Edits to a nanobody modelled against a bacterial ArsR/SmtB family transcription factor

The target, an ArsR/SmtB family transcription factor, has the sequence: MDIISALSAFNALSQETRLGIFRLLVEHGMEGAAAGVLSDTLDIPHNTLSFHLSHLSQAGLVTSQRDGRRIIYKANLDAMQSLVGF

The starting nanobody, numbered sequentially rather than by an antibody scheme, is: QVQLQESGGGLVQAGDSLRLSCAASGRIIGIHVMGWFRQAPGKEREFVAGINTLIGRTHYADFVKGRFTISRDNVKNTVYLQMNSLKPEDTAVYYCAAKRSARNIDREELYAYWGQGTQVTVSS

Modelled complex:
């Protein structure tokens, strides 16, 4: 992991909501969670959640995949491992 | 199963401070809110303060008016209620409670787990 990528990841985690989303996704593990589950658990509006998920995804900390008509989000554990080892 | 154990209650005089603790143990995975409620004799139990443990956001009942502060020690899985400028009307049994979702943090009926309570008595 280069320094630019590490700084991006640290920046993405340096906000209370984004840190909460990331920790919640780690808790959900390999199954991940849909946006509705994240929004309900954290009690934040969908547009706020989407903004923060986009930031986490751009930093490489969150991935997503389609499951039928909805998007499932997961923590990118490989990226997290790279950051810890940095 | 989640167990909640309150401590720190007692008898104090008006104007004094008191710090309540609530230690959570057991299957705490998936518990994202801890809160404090109180019940004075002859009154309904009422919300005092709550904390979303994922993002650190706090919520207070209007009667608190900046006198109480809720905080959490993530390592110890312990929540604190620092109560300053205590008044006789703060006399109550204080209960720690926990739930999964941060929605409706002041809704007593949505809390799944409860402590046994700790008595706080404030004399004039």
């Amino acid at each position: 992991m280069d320094i630019i990528s590490a700084l991006s990841a640290f920046n993405a985690l340096s906000q209370e909501t984004r840190l909460g989303i990331f920790r919640l996704l780690v808790e959900h593990g390999m199954e991940g969670a849909a946006a509705g589950v994240l929004s309900d658990t954290l009690d934040i509006p969908h547009n706020t959640l989407s903004f923060h998920l986009s930031h986490l995804s751009q930093a490489g900390l969150v991935t997503s995949q389609r499951d039928g008509r909805r998007i499932i989000y997961k923590a990118n554990l490989d990226a997290m491992q790279s950051l810890v080892g940095f | 199963q989640v167990q909640l154990q309150e401590s720190g209650g007692g008898l104090v005089q008006a104007g004094d401070s008191l710090r309540l603790s609530c230690a959570a143990s057991g299957r705490i995975i998936g518990i994202h809110v801890m809160g404090w409620f109180r019940q004075a004799p002859g009154k309904e139990r009422e919300f005092v303060a709550g904390i979303n443990t994922l993002i650190g956001r706090t919520h207070y009942a209007d009667f608190v008016k900046g006198r109480f502060t809720i905080s959490r020690d993530n390592v110890k899985n312990t929540v604190y209620l620092q109560m300053n400028s205590l008044k006789p009307e703060d006399t109550a049994v204080y209960y720690c409670a926990a739930k999964r979702s941060a929605r409706n943090i002041d809704r007593e009926e949505l809390y799944a787990y409860w402590g046994q309570g700790t008595q706080v008595t404030v004399s004039s």

All structures and binding outcomes described here are computed, not measured.

Round 1 puts threonine in place of the binder's Ile28, leucine in place of Ile55 and serine in place of Arg100, and predicted affinity rises. In CDR2, Ile55 only brushes the target, whereas leucine rests against target Glu16 and Leu42. Binder Arg57 also settles against Glu16, although binder Asn52 loses its hydrogen bond to the Leu42 backbone. Position 28 has no stable contact before or after, and position 100 still only grazes target Thr41. No single edit can be credited, and all three pass into the incumbent, the best design so far.

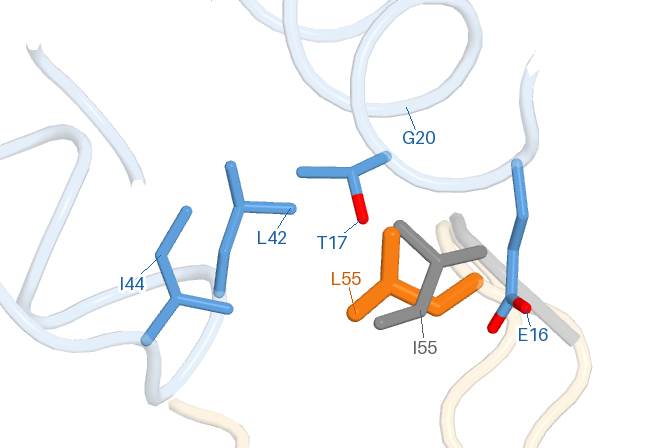
Leucine (orange) in place of binder Ile55 (gray), with target Glu16, Thr17, Gly20, Leu42 and Ile44 in blue. Dashes in these pictures mark polar contacts in a single prediction; the text follows the consensus of the predictions, so the two can differ.

Round 2 combines tyrosine in place of the binder's His32, proline in place of Leu55 and glutamine in place of Arg103. Predicted affinity falls sharply, and no reliable complex is modelled. In the incumbent, His32 hydrogen-bonds to target Glu27, Leu55 leans on target Leu42, and Arg103 forms a salt bridge with target Asp40. Contacts from every CDR are disturbed at once, so the cause is unresolved. The edits are dropped.

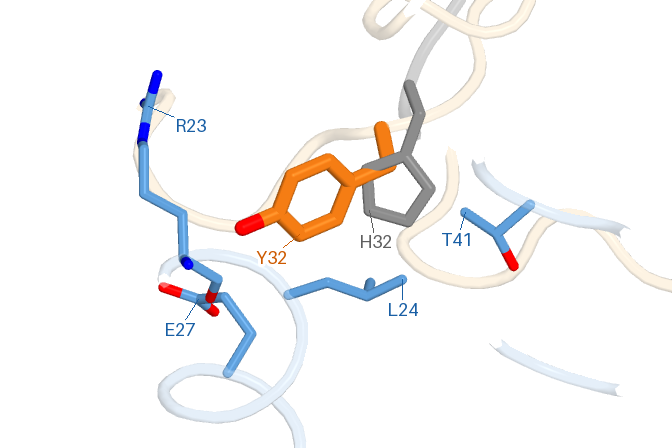
Tyrosine in place of binder His32, with target Arg23, Leu24, Glu27 and Thr41.

Round 3 introduces leucine in place of the binder's Ile29, histidine in place of Leu54 and proline in place of Arg103. The set is predicted to be severely damaging and is discarded, as the binder finds no dependable placement. Ile29 normally lies against target Glu27, and Leu54 against target Leu24 and Leu42. A polar ring may suit those leucines poorly, and proline cannot replace the salt bridge, but these effects cannot be separated.

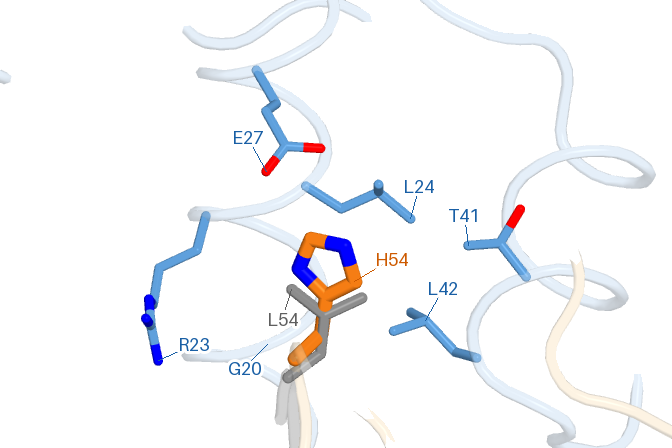
Histidine in place of binder Leu54, with target residues including Arg23, Leu24 and Leu42.

With alanine in place of the binder's Val33, arginine in place of Met34 and leucine in place of Ala112, round 4 gives higher predicted affinity. None of these positions holds a lasting target contact before or after, so the effect is probably indirect, perhaps through loop positioning. Binder Asn52 regains its bond to the target's Leu42 backbone, while binder Ser101 and Arg103 add hydrogen bonds to target Asp40 and the Ser39 backbone, respectively. The binder's packing on target Glu16 is lost, as is that of its Ala102 on Leu42. The edits are carried forward together.

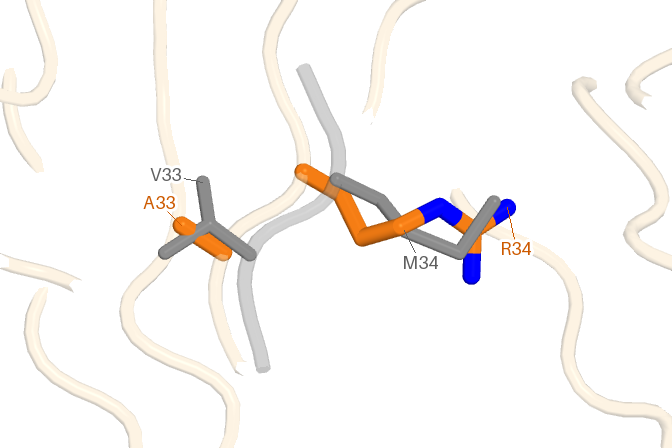
Alanine in place of binder Val33 and arginine in place of Met34, with no target residue near enough to draw.

Round 5 tests serine in place of the binder's Leu55, and predicted affinity drops steeply. Leucine makes a hydrophobic contact with target Leu42, while the serine variant yields no trustworthy complex. A short, polar side chain is probably unable to cover this nonpolar surface, and leucine stays.

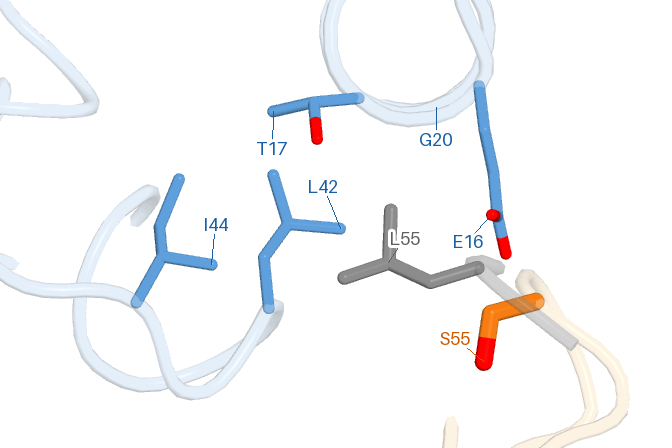
Serine in place of binder Leu55, with target Glu16, Thr17, Gly20, Leu42 and Ile44.

In round 6, isoleucine in place of the binder's Leu55 is predicted to be tolerated, with essentially no change. Packing on target Leu42 gives way to light contact spread over target Glu16, Thr17, Gly20, Leu42 and Ile44, and binder Arg57 gains a hydrogen bond to the target's Asp43 backbone. Matching leucine's size and hydrophobicity appears sufficient, which cautions against crediting the gain in round 1 to position 55 alone. The incumbent is unchanged.

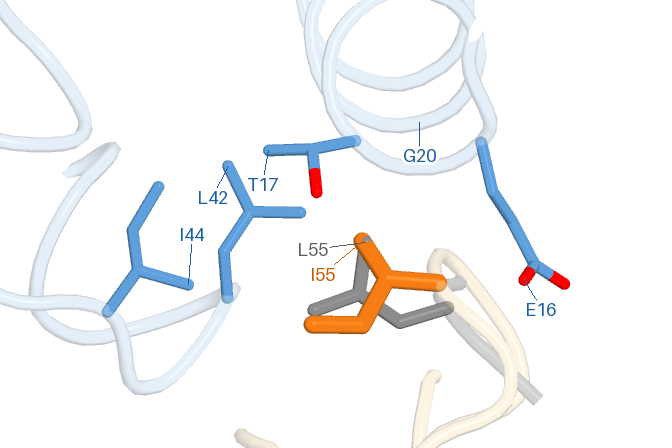
Isoleucine in place of binder Leu55, with target residues including Glu16, Leu42 and Ile44.

Round 7 places proline in CDR3, in place of the binder's Ala102. Predicted affinity is far lower, and the model no longer settles on a binding mode. Ala102 forms a main-chain hydrogen bond with the backbone of target Thr41. Proline lacks an amide hydrogen and restricts the backbone, so it probably disrupts this pairing or the loop shape around it. Alanine is retained.

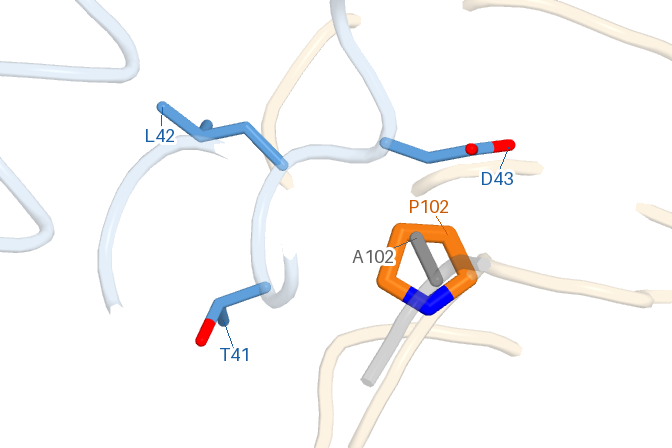
Proline in place of binder Ala102, with target Thr41, Leu42 and Asp43.

Valine in place of the binder's Leu55, in round 8, is predicted to be strongly damaging. It only skims target Leu42 and nearby helix residues, and CDR3 also loses hydrogen bonds, from Ser101 to target Asp40 and from Arg103 to target Ser39 and the Ile44 backbone. Isoleucine's contacts are similarly light, so local packing does not fully explain the difference. Valine, a carbon smaller, may be too short to keep the binder seated, and it is not adopted.

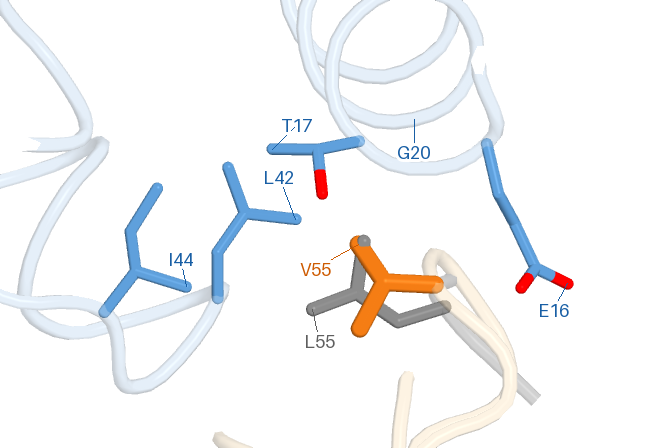
Valine in place of binder Leu55, with target Glu16, Thr17, Gly20 and Leu42.

Round 9 uses glycine in place of the binder's Leu55, and predicted affinity falls a long way, with no credible complex. Glycine leaves nothing to rest on target Leu42 and makes the loop more flexible. Together with serine, valine and isoleucine, it suggests that this position needs an aliphatic side chain of about leucine's size. The incumbent stands.

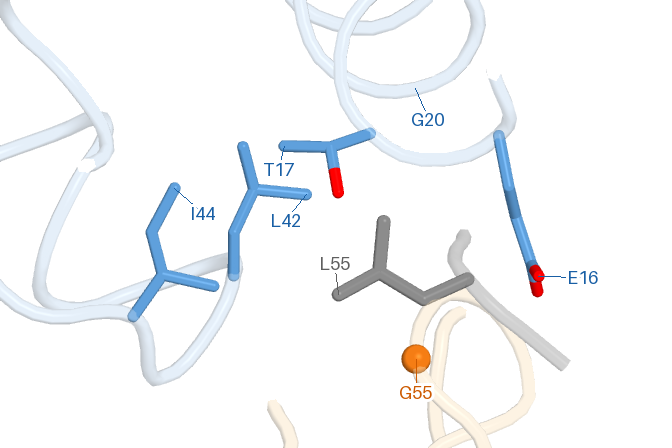
Glycine in place of binder Leu55, with target residues including Thr17, Gly20 and Leu42.

Round 10 has leucine in place of the binder's Arg103, and predicted affinity is much lower. Arginine forms salt bridges with target Asp40 and Asp43 and hydrogen-bonds to target Ser39 and the Ile44 backbone. Leucine manages only packing and a main-chain bond with Asp40, and binder Ser101 also loses its bond to the Asp40 side chain. This acidic end of the target helix appears to need a long, positively charged hydrogen-bond donor, so arginine remains.

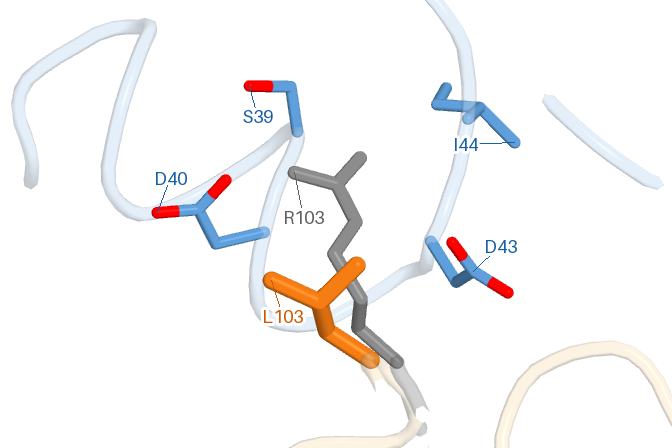
Leucine in place of binder Arg103, with target Ser39, Asp40, Asp43 and Ile44.

Round 11 brings proline in place of the binder's Gly30, threonine in place of Ser101 and glutamate in place of Arg103. The combination is predicted to be very damaging and is set aside. Proline trades a backbone hydrogen bond to target Glu27 for packing, and threonine lies against target Thr41 instead of bonding to Asp40. Glutamate gives up the salt bridges and brings a negative charge close to Asp40. That repulsion is a plausible contributor, although it is not isolated here. New packing by binder Leu54 and Leu55 does not compensate.

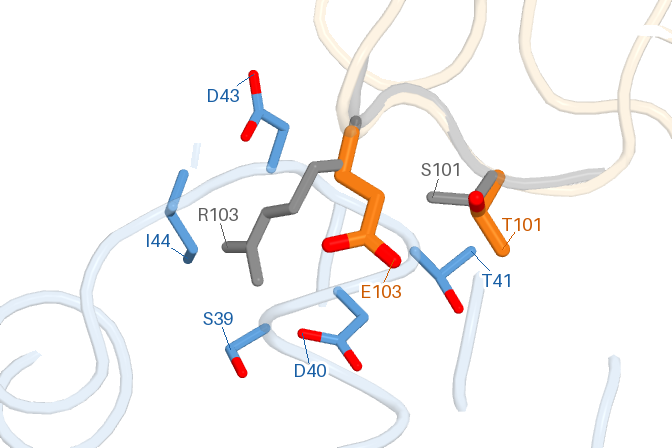
Glutamate in place of binder Arg103 and threonine in place of Ser101, with target residues including Asp40, Thr41 and Asp43.

In round 12, tryptophan in place of the binder's Thr53 is predicted to be advantageous. Threonine is just within reach of target Arg23, yet tryptophan has no persistent target contact. Instead, binder Leu54 now packs against Arg23 and binder His32 against target Glu27, while binder Gly30 loses its backbone bond to Glu27. The large ring may act by adjusting how CDR1 and CDR2 sit. Trp53 joins the incumbent.

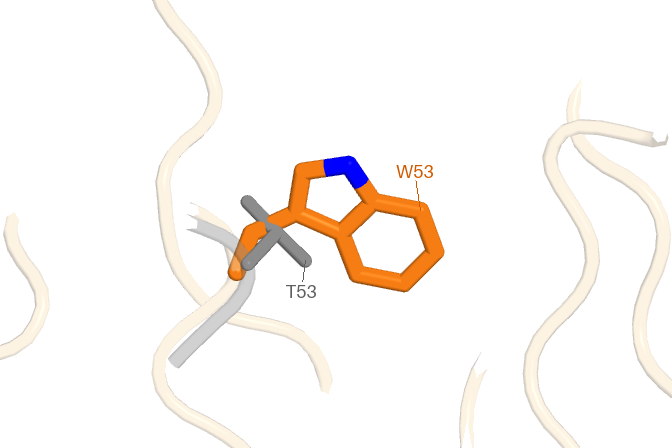
Tryptophan in place of binder Thr53, with no target residue close enough to show.

Round 13 tries aspartate in place of the binder's Asn52, and predicted affinity falls heavily. Asparagine hydrogen-bonds to the backbone of target Leu42, whereas aspartate makes no stable contact. The shapes are similar, but aspartate lacks the amide donor and probably suffers from sitting near the target's acidic residues. Binder Arg57 picks up bonds to the target backbone, but His32 loses packing on target Glu27 and Ser101 loses its bond to the side chain of target Asp40. Asparagine is kept.

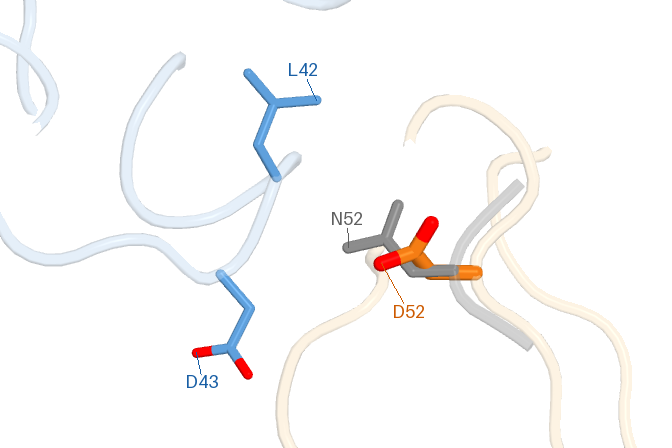
Aspartate in place of binder Asn52, with target Leu42 and Asp43.

Round 14 joins isoleucine in place of the binder's Leu55, threonine in place of Arg57 and glycine in place of Asp106. Predicted affinity is lower, so the incumbent holds. Isoleucine packs against target Thr17 and Leu42, threonine loses arginine's faint contacts around target Asp43, and position 106 remains without steady contact. Binder Arg72 gains a salt bridge with target Glu16, while His32 comes off target Leu24. Isoleucine was neutral in an earlier background, which points tentatively to the other edits.

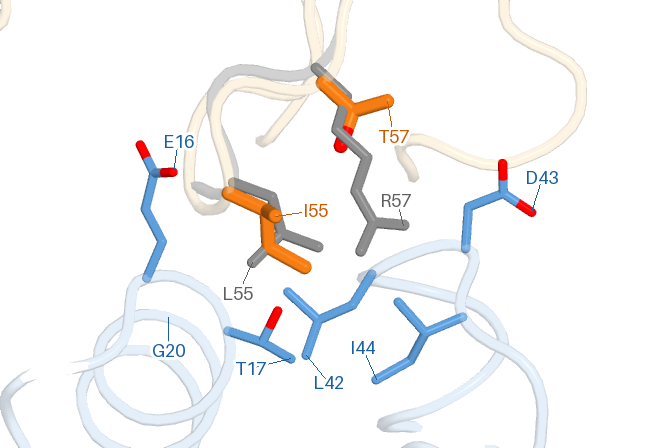
Isoleucine in place of binder Leu55 and threonine in place of Arg57, with target residues including Thr17, Leu42 and Asp43.

With serine in place of the binder's Gly30, aspartate in place of Asn52 and arginine in place of Ser101, round 15 shows a large fall in predicted affinity. Position 30 stays marginal to target Glu27, and Arg101 exchanges serine's hydrogen bonds to target Asp40 for a salt bridge. Aspartate again lacks the bond to target Leu42, and binder His32 and Leu54 lose packing on the helix bearing target Arg23 to Glu27. Asp52 alone could account for the result, leaving the effect of Arg101 unknown. None of the edits is kept.

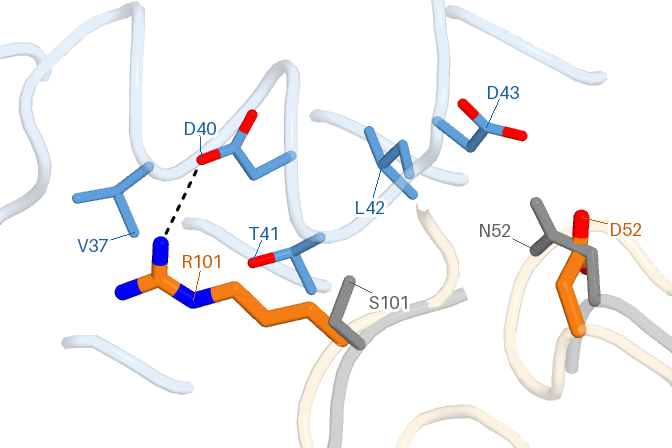
Arginine in place of binder Ser101 and aspartate in place of Asn52, with target residues including Asp40, Thr41 and Leu42.

Round 16 sets methionine in place of the binder's Asn52, tyrosine in place of Ala102 and threonine in place of Arg103. Predicted affinity is far lower, no convincing complex emerges, and the set is rejected. Methionine cannot supply the side-chain bond to target Leu42, threonine cannot form salt bridges with target Asp40 and Asp43, and tyrosine may crowd the backbone pairing with target Thr41. Any of these could contribute.

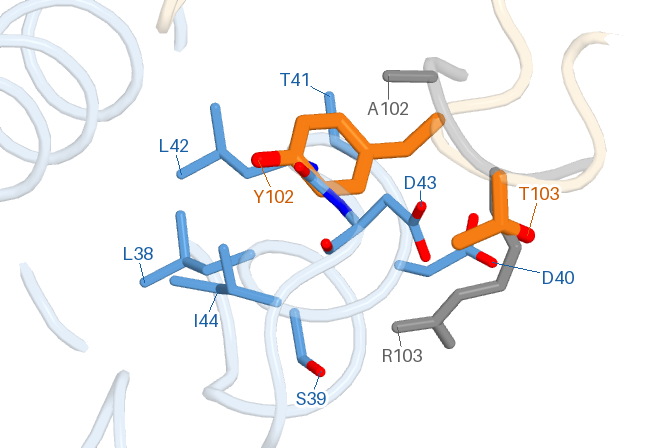
Threonine in place of binder Arg103 and tyrosine in place of Ala102, laid onto the incumbent's pose beside target Leu38 to Ile44.

Round 17 applies tyrosine in place of the binder's Gly30, tyrosine in place of Asn52 and isoleucine in place of Arg57. This is predicted to be highly damaging and leaves the binder's placement uncertain. Gly30 and Arg57 contact the target only lightly, so losing the bond from Asn52 to target Leu42 is a reasonable suspect, though the added bulk may also matter. The incumbent is unaltered.

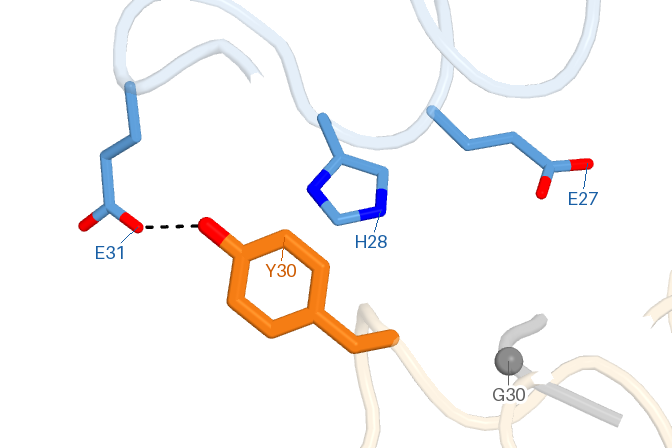
Tyrosine in place of binder Gly30, with target Glu27, His28 and Glu31.

In round 18, tyrosine in place of the binder's His32 lowers predicted affinity. Like histidine, it packs against target Leu24, Glu27 and Thr41 and hydrogen-bonds to Glu27, so its own contacts do not explain the decline. Binder Leu54 does lose its packing on target Arg23, suggesting that the larger ring shifts the neighbouring loop. Histidine stays.

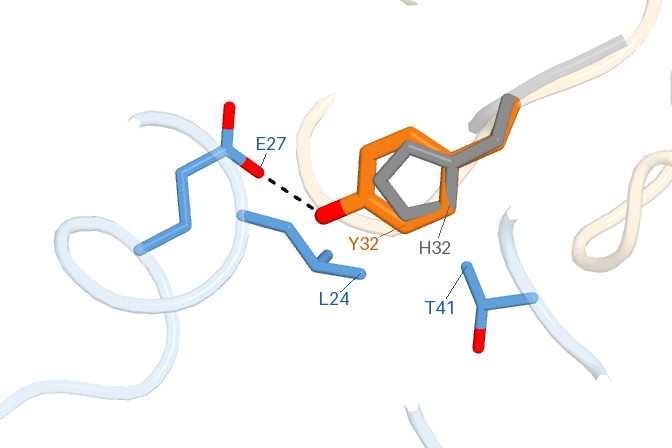
Tyrosine in place of binder His32, with target Leu24, Glu27 and Thr41.

The best design overall is the incumbent from round 12, carrying Thr28, Ala33, Arg34, Trp53, Leu55, Ser100 and Leu112. Its interface is modelled with confidence, and its predicted affinity is far higher than that of the starting nanobody.

Its sequence is: QVQLQESGGGLVQAGDSLRLSCAASGRTIGIHARGWFRQAPGKEREFVAGINWLLGRTHYADFVKGRFTISRDNVKNTVYLQMNSLKPEDTAVYYCAAKSSARNIDREELYLYWGQGTQVTVSS

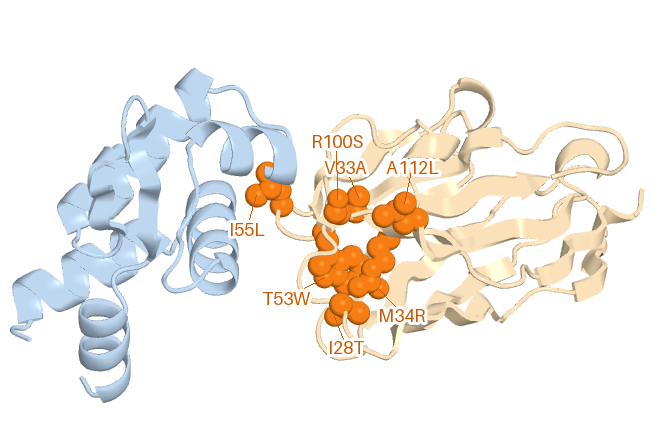
The final complex, with the target in pale blue, the binder in pale orange and side chains that differ from the start as orange spheres.

Against this target, the predictions favor a binder that pairs polar contacts along Ser39 to Asp43 with hydrophobic cover of Leu24 and Leu42. In the binder's CDR3, they favor arginine at 103 to engage target Asp40 and Asp43, a small hydroxyl at 101 for Asp40, and alanine at 102, whose backbone pairs with target Thr41. In CDR2, they favor an amide donor at 52 for the target's Leu42 backbone, leucine at 54 against target Arg23, Leu24 and Leu42, and leucine or isoleucine at 55. In CDR1, histidine at 32 is preferred to tyrosine beside target Glu27. Positions 101 and 54 are never edited alone, so their preferences are less certain.

The predictions disfavor removing the positive charge at 103, adding a negative one at 52, placing proline at 102 and shrinking the side chain at 55. Predicted gains come largely with edits at positions that make little or no target contact, such as tryptophan at 53, which suggests keeping the contact residues and varying the neighbours that support them.